User: The target is a DUF2188 domain-containing protein from Cupriavidus: MQARIIRVTPLDAGWALDTESMPQPQRFPTLEDAISAGWAQAMRENGELHIHRHDGGLRLRATVGPEESHG

The starting binder is an antibody Fv: VH: QVQLQQSGPRLVRPSQTLSLTCAISGDSDTTEMKAWSWIRQSPSRGLEWLGRTFPYLPGGNDYAVSVKSRITVNPDTSRNQFTLQLNSVTPEDTALYYCARMVLRIRASALDYWGQGTLVTVSS VL: QSALTQPASVSGSPGQSITISCTGTSSDIGDNNYVTWYQQHPDKAPKVLLYYVNRRPSGVSSRFSGSKSGNTASLTISGLQAEDQADYHCSSLTIDLRTVFGGGTKLTVL

Predicted complex (target, then binder):
Amino acid sequence: MQARIIRVTPLDAGWALDTESMPQPQRFPTLEDAISAGWAQAMRENGELHIHRHDGGLRLRATVGPEESHG
Amino acid sequence: QVQLQQSGPRLVRPSQTLSLTCAISGDSDTTEMKAWSWIRQSPSRGLEWLGRTFPYLPGGNDYAVSVKSRITVNPDTSRNQFTLQLNSVTPEDTALYYCARMVLRIRASALDYWGQGTLVTVSS
Amino acid sequence: QSALTQPASVSGSPGQSITISCTGTSSDIGDNNYVTWYQQHPDKAPKVLLYYVNRRPSGVSSRFSGSKSGNTASLTISGLQAEDQADYHCSSLTIDLRTVFGGGTKLTVL
Repeated sequence: MQARIIRVTPLDAGWALDTESMPQPQRFPTLEDAISAGWAQAMRENGELHIHRHDGGLRLRATVGPEESHG
Repeated sequence: QVQLQQSGPRLVRPSQTLSLTCAISGDSDTTEMKAWSWIRQSPSRGLEWLGRTFPYLPGGNDYAVSVKSRITVNPDTSRNQFTLQLNSVTPEDTALYYCARMVLRIRASALDYWGQGTLVTVSS
Repeated sequence: QSALTQPASVSGSPGQSITISCTGTSSDIGDNNYVTWYQQHPDKAPKVLLYYVNRRPSGVSSRFSGSKSGNTASLTISGLQAEDQADYHCSSLTIDLRTVFGGGTKLTVL
């Protein structure tokens, strides 16, 4: 199973939203704006939302769902 | 397993502040995005969502328009709890108050664990 | 007033099927798949019965099913049992992560 991942990553100023379906990342001034846009994109693509730390590690995630997760 | 344990006063005088605490235990997956909410229930208005906090984000709080001017929901991550303050209460704020968890999942976001409820009476 | 409209009460006999409706706007229901049903027995907190219109959590009987058409979501309970007597609440989750509730439906099992 191949889940599409929508990624929110911190920048020097603000946050980037990036997916495989977009040619370039979108930039947002706050994490809240990036999460709102990322959540909407994850709903459209039926994908996971991942929020990263500055070191590149996973900070937070929103997955598809636990008991009926088959895509 | 996740448990939400509520505490706080059951009787509050009009014009005072209603304060409730929700203690969280058994919530082991710290990477899942979660919102922590307060809901109240009365015979006349049914279930009413009051607000939520994201303890991971500055400004991650949001409140129902009906109470926005009077309400604060505060996380206390170090004590694994969150609180409700509702200022300037009137008898119309008399209700059964619940705290609840929502794990943010694209196809499973729902209030999946609830506290036991606290019946708060506002009267003189 | 509740943002979502439910009938105040519904009744049925053991073994029958019943349906509880939940009507809202296009943004609350019609275009929104984050529709959740909660079951609440007397003196207990609500618990999730269905989420995402029609998905069942582990431990919830397949007698409970959900659907959505237009701006109306529906909960159907087949093979009614005495233990199904409870209040049923629909809700939706907005894109801003606010929860909107229906007025609730009291189900009586005759």

Where do they meet?

Model: Numbering runs sequentially along each chain, with no antibody scheme, and residues without a chain label are the target's. Heavy-chain CDR-H3 covers helical Trp39 and Ala42 and pairs with the backbone of Thr63 and Val64. CDR-H1 and CDR-H2 meet the strand from Arg59 to Arg61, while the light chain reaches Trp39, Ala40, Met43 and Glu68. All structures and effects here are computed, and none is confirmed by experiment.

User: What does the first step, heavy-chain R107P with light-chain I95R, do?

Model: Heavy-chain Arg107 hydrogen-bonds to Asn46 and the Val64 backbone, and light-chain Ile95 rests on Ala40. The pair is predicted to be very damaging, leaving no reliable pose. Proline lacks an amide hydrogen and may disrupt the backbone pairing. The starting design remains the baseline.

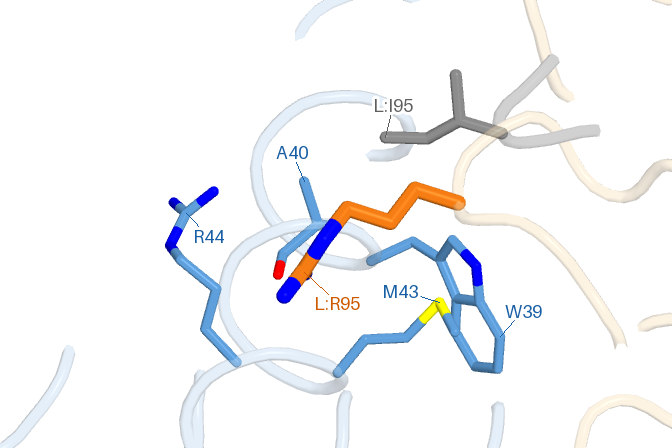
Light-chain I95R near Trp39 and Ala40, with the old side chain gray, the new one orange and target residues blue. Dashes in these pictures mark polar contacts in a single prediction; the text counts only contacts that most of the models share.

User: And heavy-chain I106Y with light-chain I95L?

Model: Heavy-chain Ile106 nestles among Trp39, Ala42 and Val64, while light-chain Ile95 touches Ala40. Predicted binding is far weaker, and the placement is uncertain. Tyrosine may be too large for that hydrophobic niche.

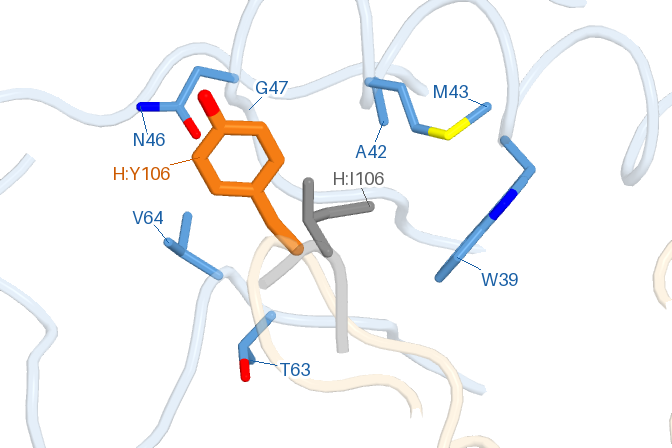
Heavy-chain I106Y, overlaid on the earlier pose, near Trp39, Ala42 and Val64.

User: What about heavy-chain Y56W and L57N?

Model: The tyrosine lies against Leu60 and bonds to Arg59 through its backbone; the leucine contacts Leu31 and Ile35. The modelled interface deteriorates sharply, with no dependable contacts to inspect. Tryptophan's bulk or polar asparagine on a greasy patch could be responsible.

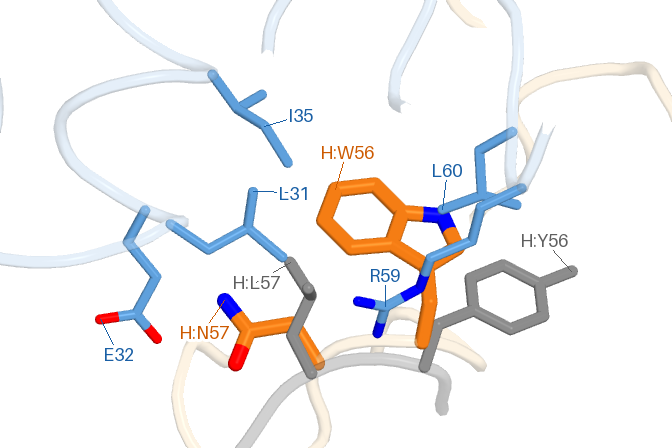
Heavy-chain Y56W and L57N, overlaid on the earlier pose, near Leu31, Ile35 and Leu60.

User: How do heavy-chain T31Q and R107W fare?

Model: The threonine pairs backbones with Arg61, and the arginine holds Asn46 and Val64. Replacing both is predicted to be severely damaging, and no clear pose emerges. Tryptophan probably cannot reproduce arginine's flexible polar reach, though the glutamine may contribute.

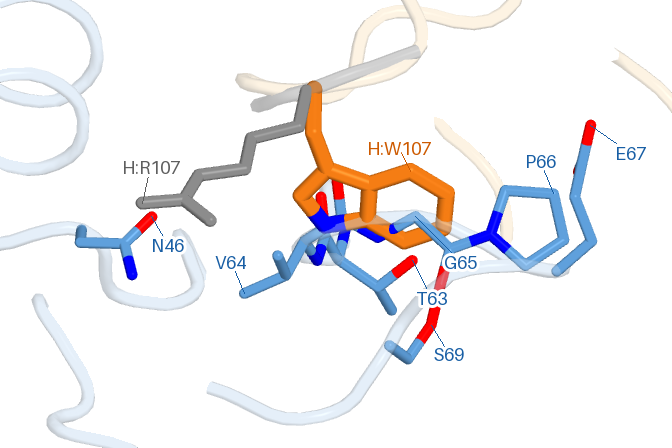
Heavy-chain R107W, overlaid on the earlier pose, near Asn46 and Val64.

User: And heavy-chain T30K with R107G?

Model: This threonine only grazes Leu60, whereas the arginine engages Asn46 and Val64. Predicted binding is weaker. The lysine still just brushes Leu60, and the glycine makes no lasting contact. Heavy-chain Ile106 trades its Val64 backbone bond for one with Gly65, and heavy-chain Tyr56 leaves Leu60. Losing arginine plausibly lets the loop slip.

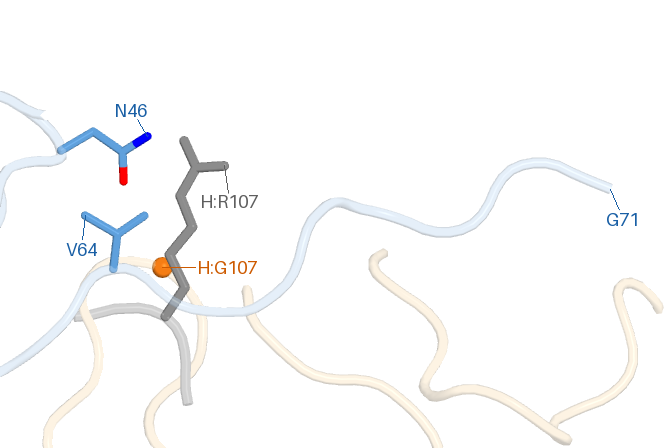
Heavy-chain R107G near Asn46 and Val64.

User: What happens with light-chain I95R and D96S?

Model: The isoleucine sits on Ala40, and the aspartate has no consistent partner on the target. The modelled interface improves greatly, and this becomes the baseline. Neither new residue holds the target steadily. Elsewhere, light-chain Tyr34 gains a hydrogen bond to Trp39, heavy-chain Arg107 gains one to the Met43 backbone, and heavy-chain Thr31 meets Leu58. Heavy-chain Tyr56 loses its Arg59 bond, and heavy-chain Leu57 leaves Ile35. The benefit seems indirect and cannot be assigned to either substitution, but it casts suspicion on the proline in the first step.

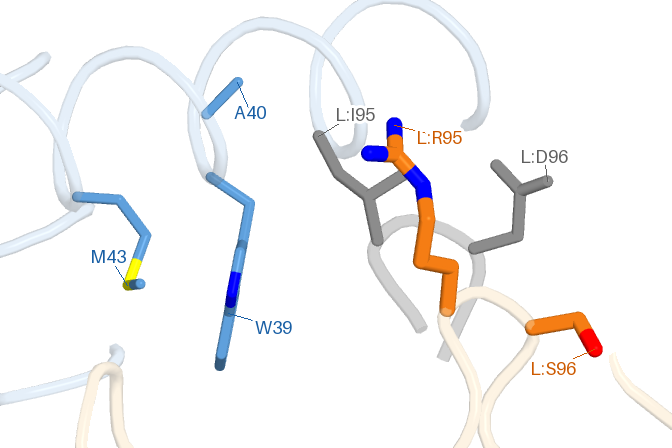
Light-chain I95R and D96S near Trp39, Ala40 and Met43.

User: From there, what about heavy-chain M33I and R107P?

Model: The methionine contacts Ile35, Leu60 and Arg61, pairing backbones with the last; the arginine now bonds to Met43, Asn46 and Val64. Predicted binding is much weaker, without a trustworthy pose. Either substitution could disturb backbone pairing.

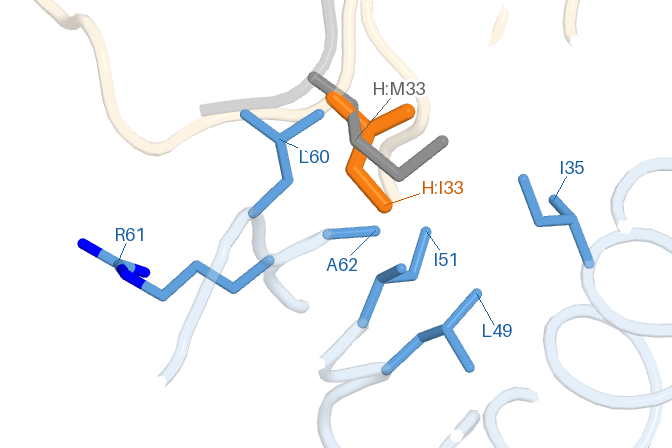
Heavy-chain M33I near Ile35, Leu60 and Arg61.

User: And heavy-chain G60V with R107P?

Model: The glycine has no regular target contact, while the arginine bridges Met43, Asn46 and Val64. This step is predicted to be highly damaging, and the docking is unresolved. Proline is again the likely cause, although it is not tested alone.

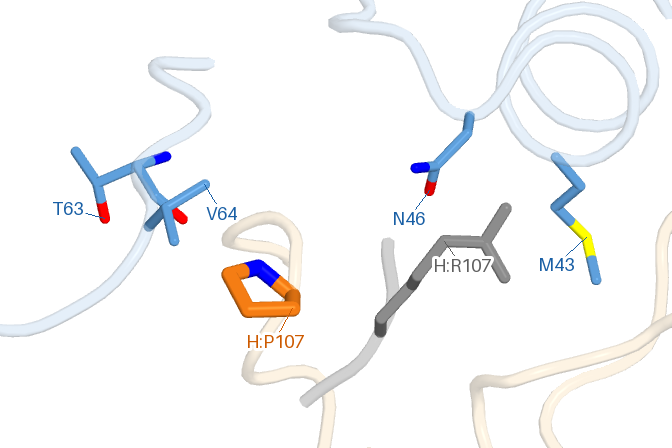
Heavy-chain R107P near Met43, Asn46 and Val64.

User: What if heavy-chain M33I and G60V come together?

Model: Only the methionine has steady contacts, at Ile35, Leu60 and Arg61. The modelled interface deteriorates badly and has no settled geometry. These substitutions therefore do harm without proline, perhaps because branched isoleucine fits poorly where methionine bends.

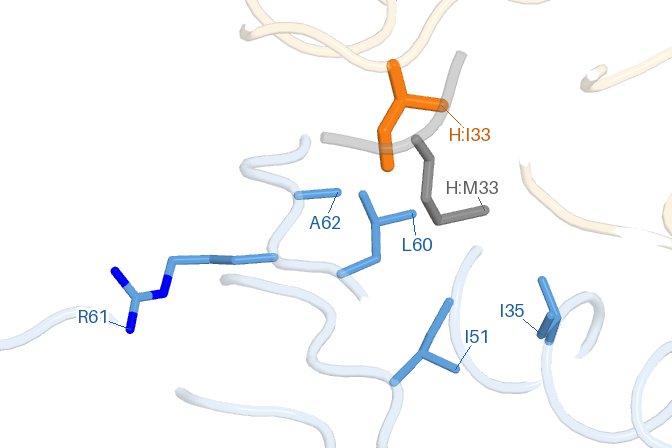
Heavy-chain M33I beside Ile35, Ile51 and Leu60.

User: How about heavy-chain M33Y and R105L?

Model: The methionine lies along Leu60 and Arg61, and this arginine leans on Gly65. Predicted binding is far weaker, with no credible arrangement. A rigid ring may crowd the strand, but the leucine's share is unknown.

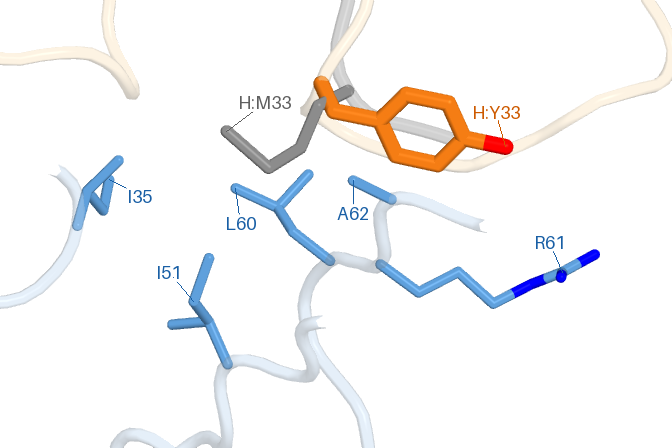
Heavy-chain M33Y, overlaid on the earlier pose, near Ile35, Leu60 and Arg61.

User: And heavy-chain T31E with M33I?

Model: Both original residues pair with the Arg61 backbone, and the threonine also touches Leu58. The change is predicted to be very damaging, leaving the contacts undefined. Any attraction between glutamate and nearby target arginines apparently cannot compensate.

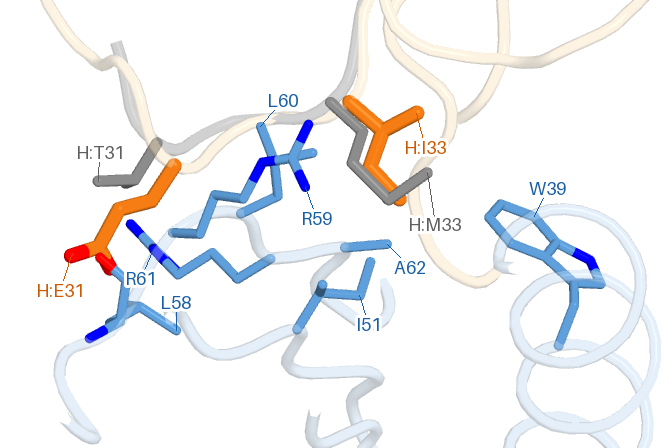
Heavy-chain T31E and M33I, overlaid on the earlier pose, near Leu58, Leu60 and Arg61.

User: What do heavy-chain M33E and light-chain P57A do?

Model: The methionine covers Ile35 and Leu60; the proline has no stable target contact. The modelled interface deteriorates steeply, and no firm pose remains. Placing a charge among hydrophobic side chains is a likely cost.

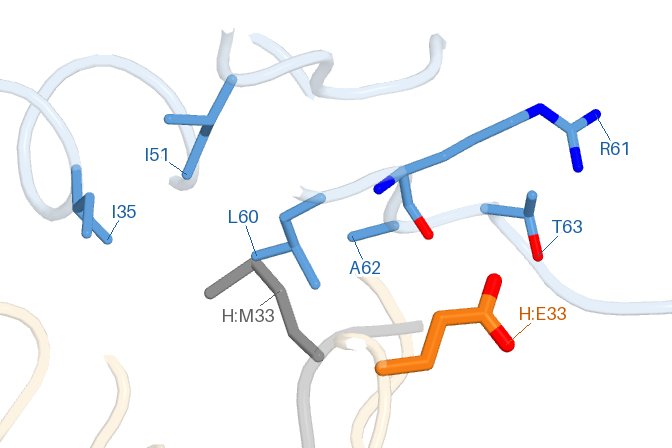
Heavy-chain M33E near Ile35, Ile51 and Leu60.

User: And heavy-chain I106W with light-chain R55K?

Model: The isoleucine fits against Trp39, Ala42, Met43, Thr63 and Val64, and the arginine forms a salt bridge with Glu68. Predicted binding is much weaker, with the orientation in doubt. Lysine keeps the charge, so the bulky tryptophan seems likelier to blame, echoing tyrosine at that position.

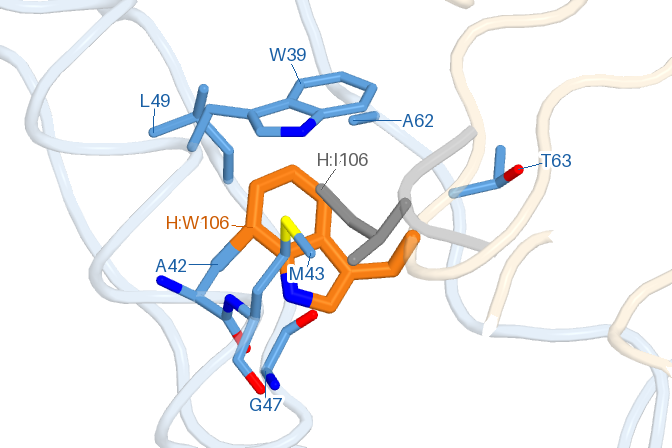
Heavy-chain I106W near Trp39, Ala42 and Met43.

User: What about heavy-chain R105V and R107G?

Model: The first arginine touches Gly65, and the second bonds to Met43, Asn46 and Val64. Removing both is predicted to be severely damaging and yields no reliable complex. The earlier glycine variant keeps a pose, so valine may add harm, though the baselines differ.

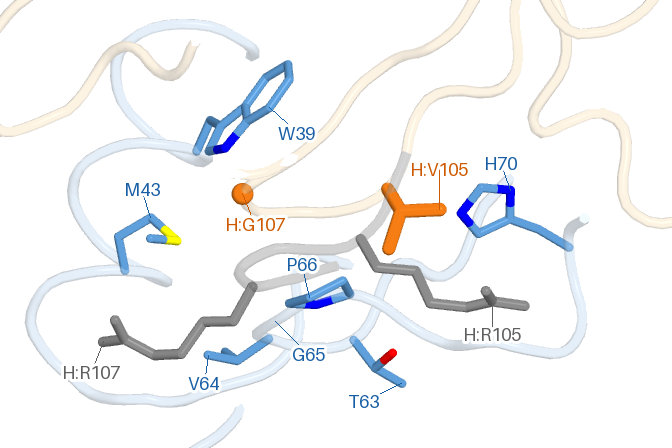
Heavy-chain R105V and R107G near Met43, Val64 and Gly65.

User: How do heavy-chain R107Y and light-chain Y52H fare?

Model: The arginine links Met43, Asn46 and Val64, while light-chain Tyr52 merely skims Met43. The modelled interface deteriorates greatly, with no convincing placement. Loss of arginine's hydrogen bonds is the simplest inference.

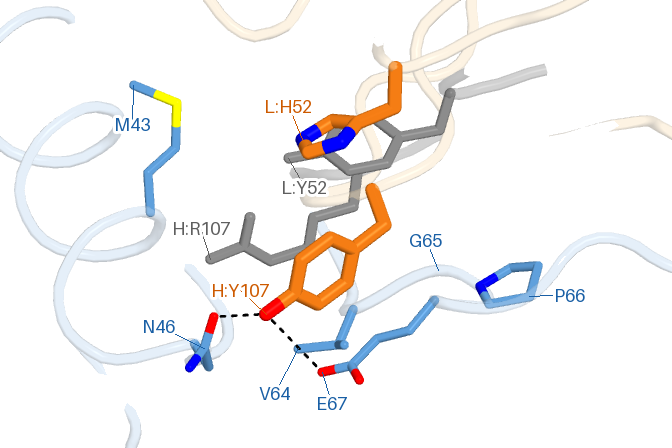
Heavy-chain R107Y and light-chain Y52H near Met43, Asn46 and Val64.

User: And light-chain R55H with R56G?

Model: Light-chain Arg55 makes the Glu68 salt bridge, and light-chain Arg56 only brushes Glu68 and Ser69. The pair is predicted to be advantageous and joins the baseline. The histidine lies against Glu67 and Glu68, and the glycine pairs backbones with Glu68. His70 now touches light-chain Leu50 and pairs backbones with light-chain Asn54. Heavy-chain Tyr56 regains its Arg59 bond, although heavy-chain Asp29 loses its Arg61 salt bridge and heavy-chain Met33 its packing against Ile35 and Arg61. Glycine's flexibility may help the target's tail settle along CDR-L2, but neither substitution is isolated.

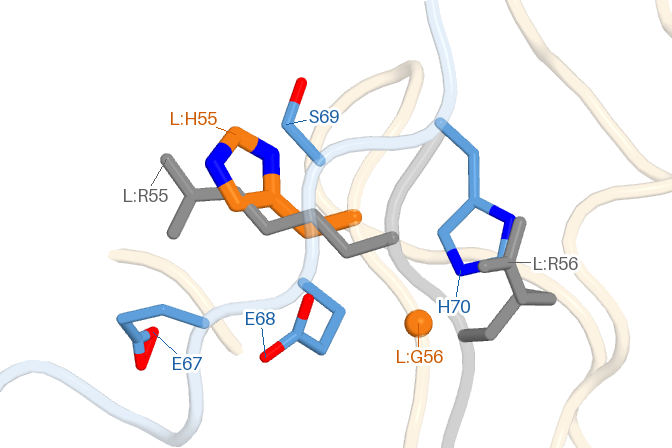
Light-chain R55H and R56G near Glu67, Glu68 and His70.

User: Which design is best overall?

Model: The one carrying light-chain I95R, D96S, R55H and R56G, with far stronger predicted binding than the start: VH: QVQLQQSGPRLVRPSQTLSLTCAISGDSDTTEMKAWSWIRQSPSRGLEWLGRTFPYLPGGNDYAVSVKSRITVNPDTSRNQFTLQLNSVTPEDTALYYCARMVLRIRASALDYWGQGTLVTVSS VL: QSALTQPASVSGSPGQSITISCTGTSSDIGDNNYVTWYQQHPDKAPKVLLYYVNHGPSGVSSRFSGSKSGNTASLTISGLQAEDQADYHCSSLTRSLRTVFGGGTKLTVL

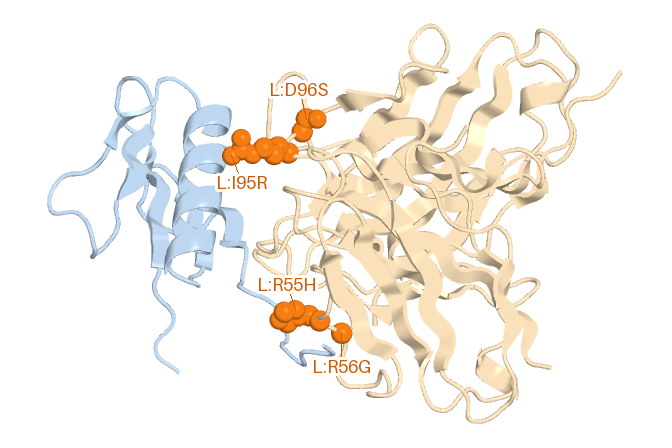
The whole final complex, with the target pale blue, the binder pale orange and changed side chains as orange spheres.

User: What does this target want from a binder?

Model: The predictions favor hydrophobic packing framed by backbone hydrogen bonds. Heavy-chain Ile106 supplies a compact aliphatic side chain beside Trp39, Ala42 and Met43, and heavy-chain Arg107 a long hydrogen-bond donor for Asn46 and the Met43 backbone. Small heavy-chain Thr31 and flexible, nonpolar heavy-chain Met33 pair with the Arg61 backbone. Heavy-chain Tyr56 covers Leu60, heavy-chain Leu57 covers Leu31, and light-chain Tyr34 offers Trp39 both a ring and a hydrogen bond.

The predicted gains lie in the light chain: arginine and serine at positions 95 and 96, and histidine and glycine at 55 and 56, beside the target's tail from Glu67 to His70. The predictions disfavor aromatics at heavy-chain 106, replacing heavy-chain Arg107, and branched, aromatic or acidic residues at heavy-chain 33. Because every step pairs substitutions, these single-position preferences remain inferences.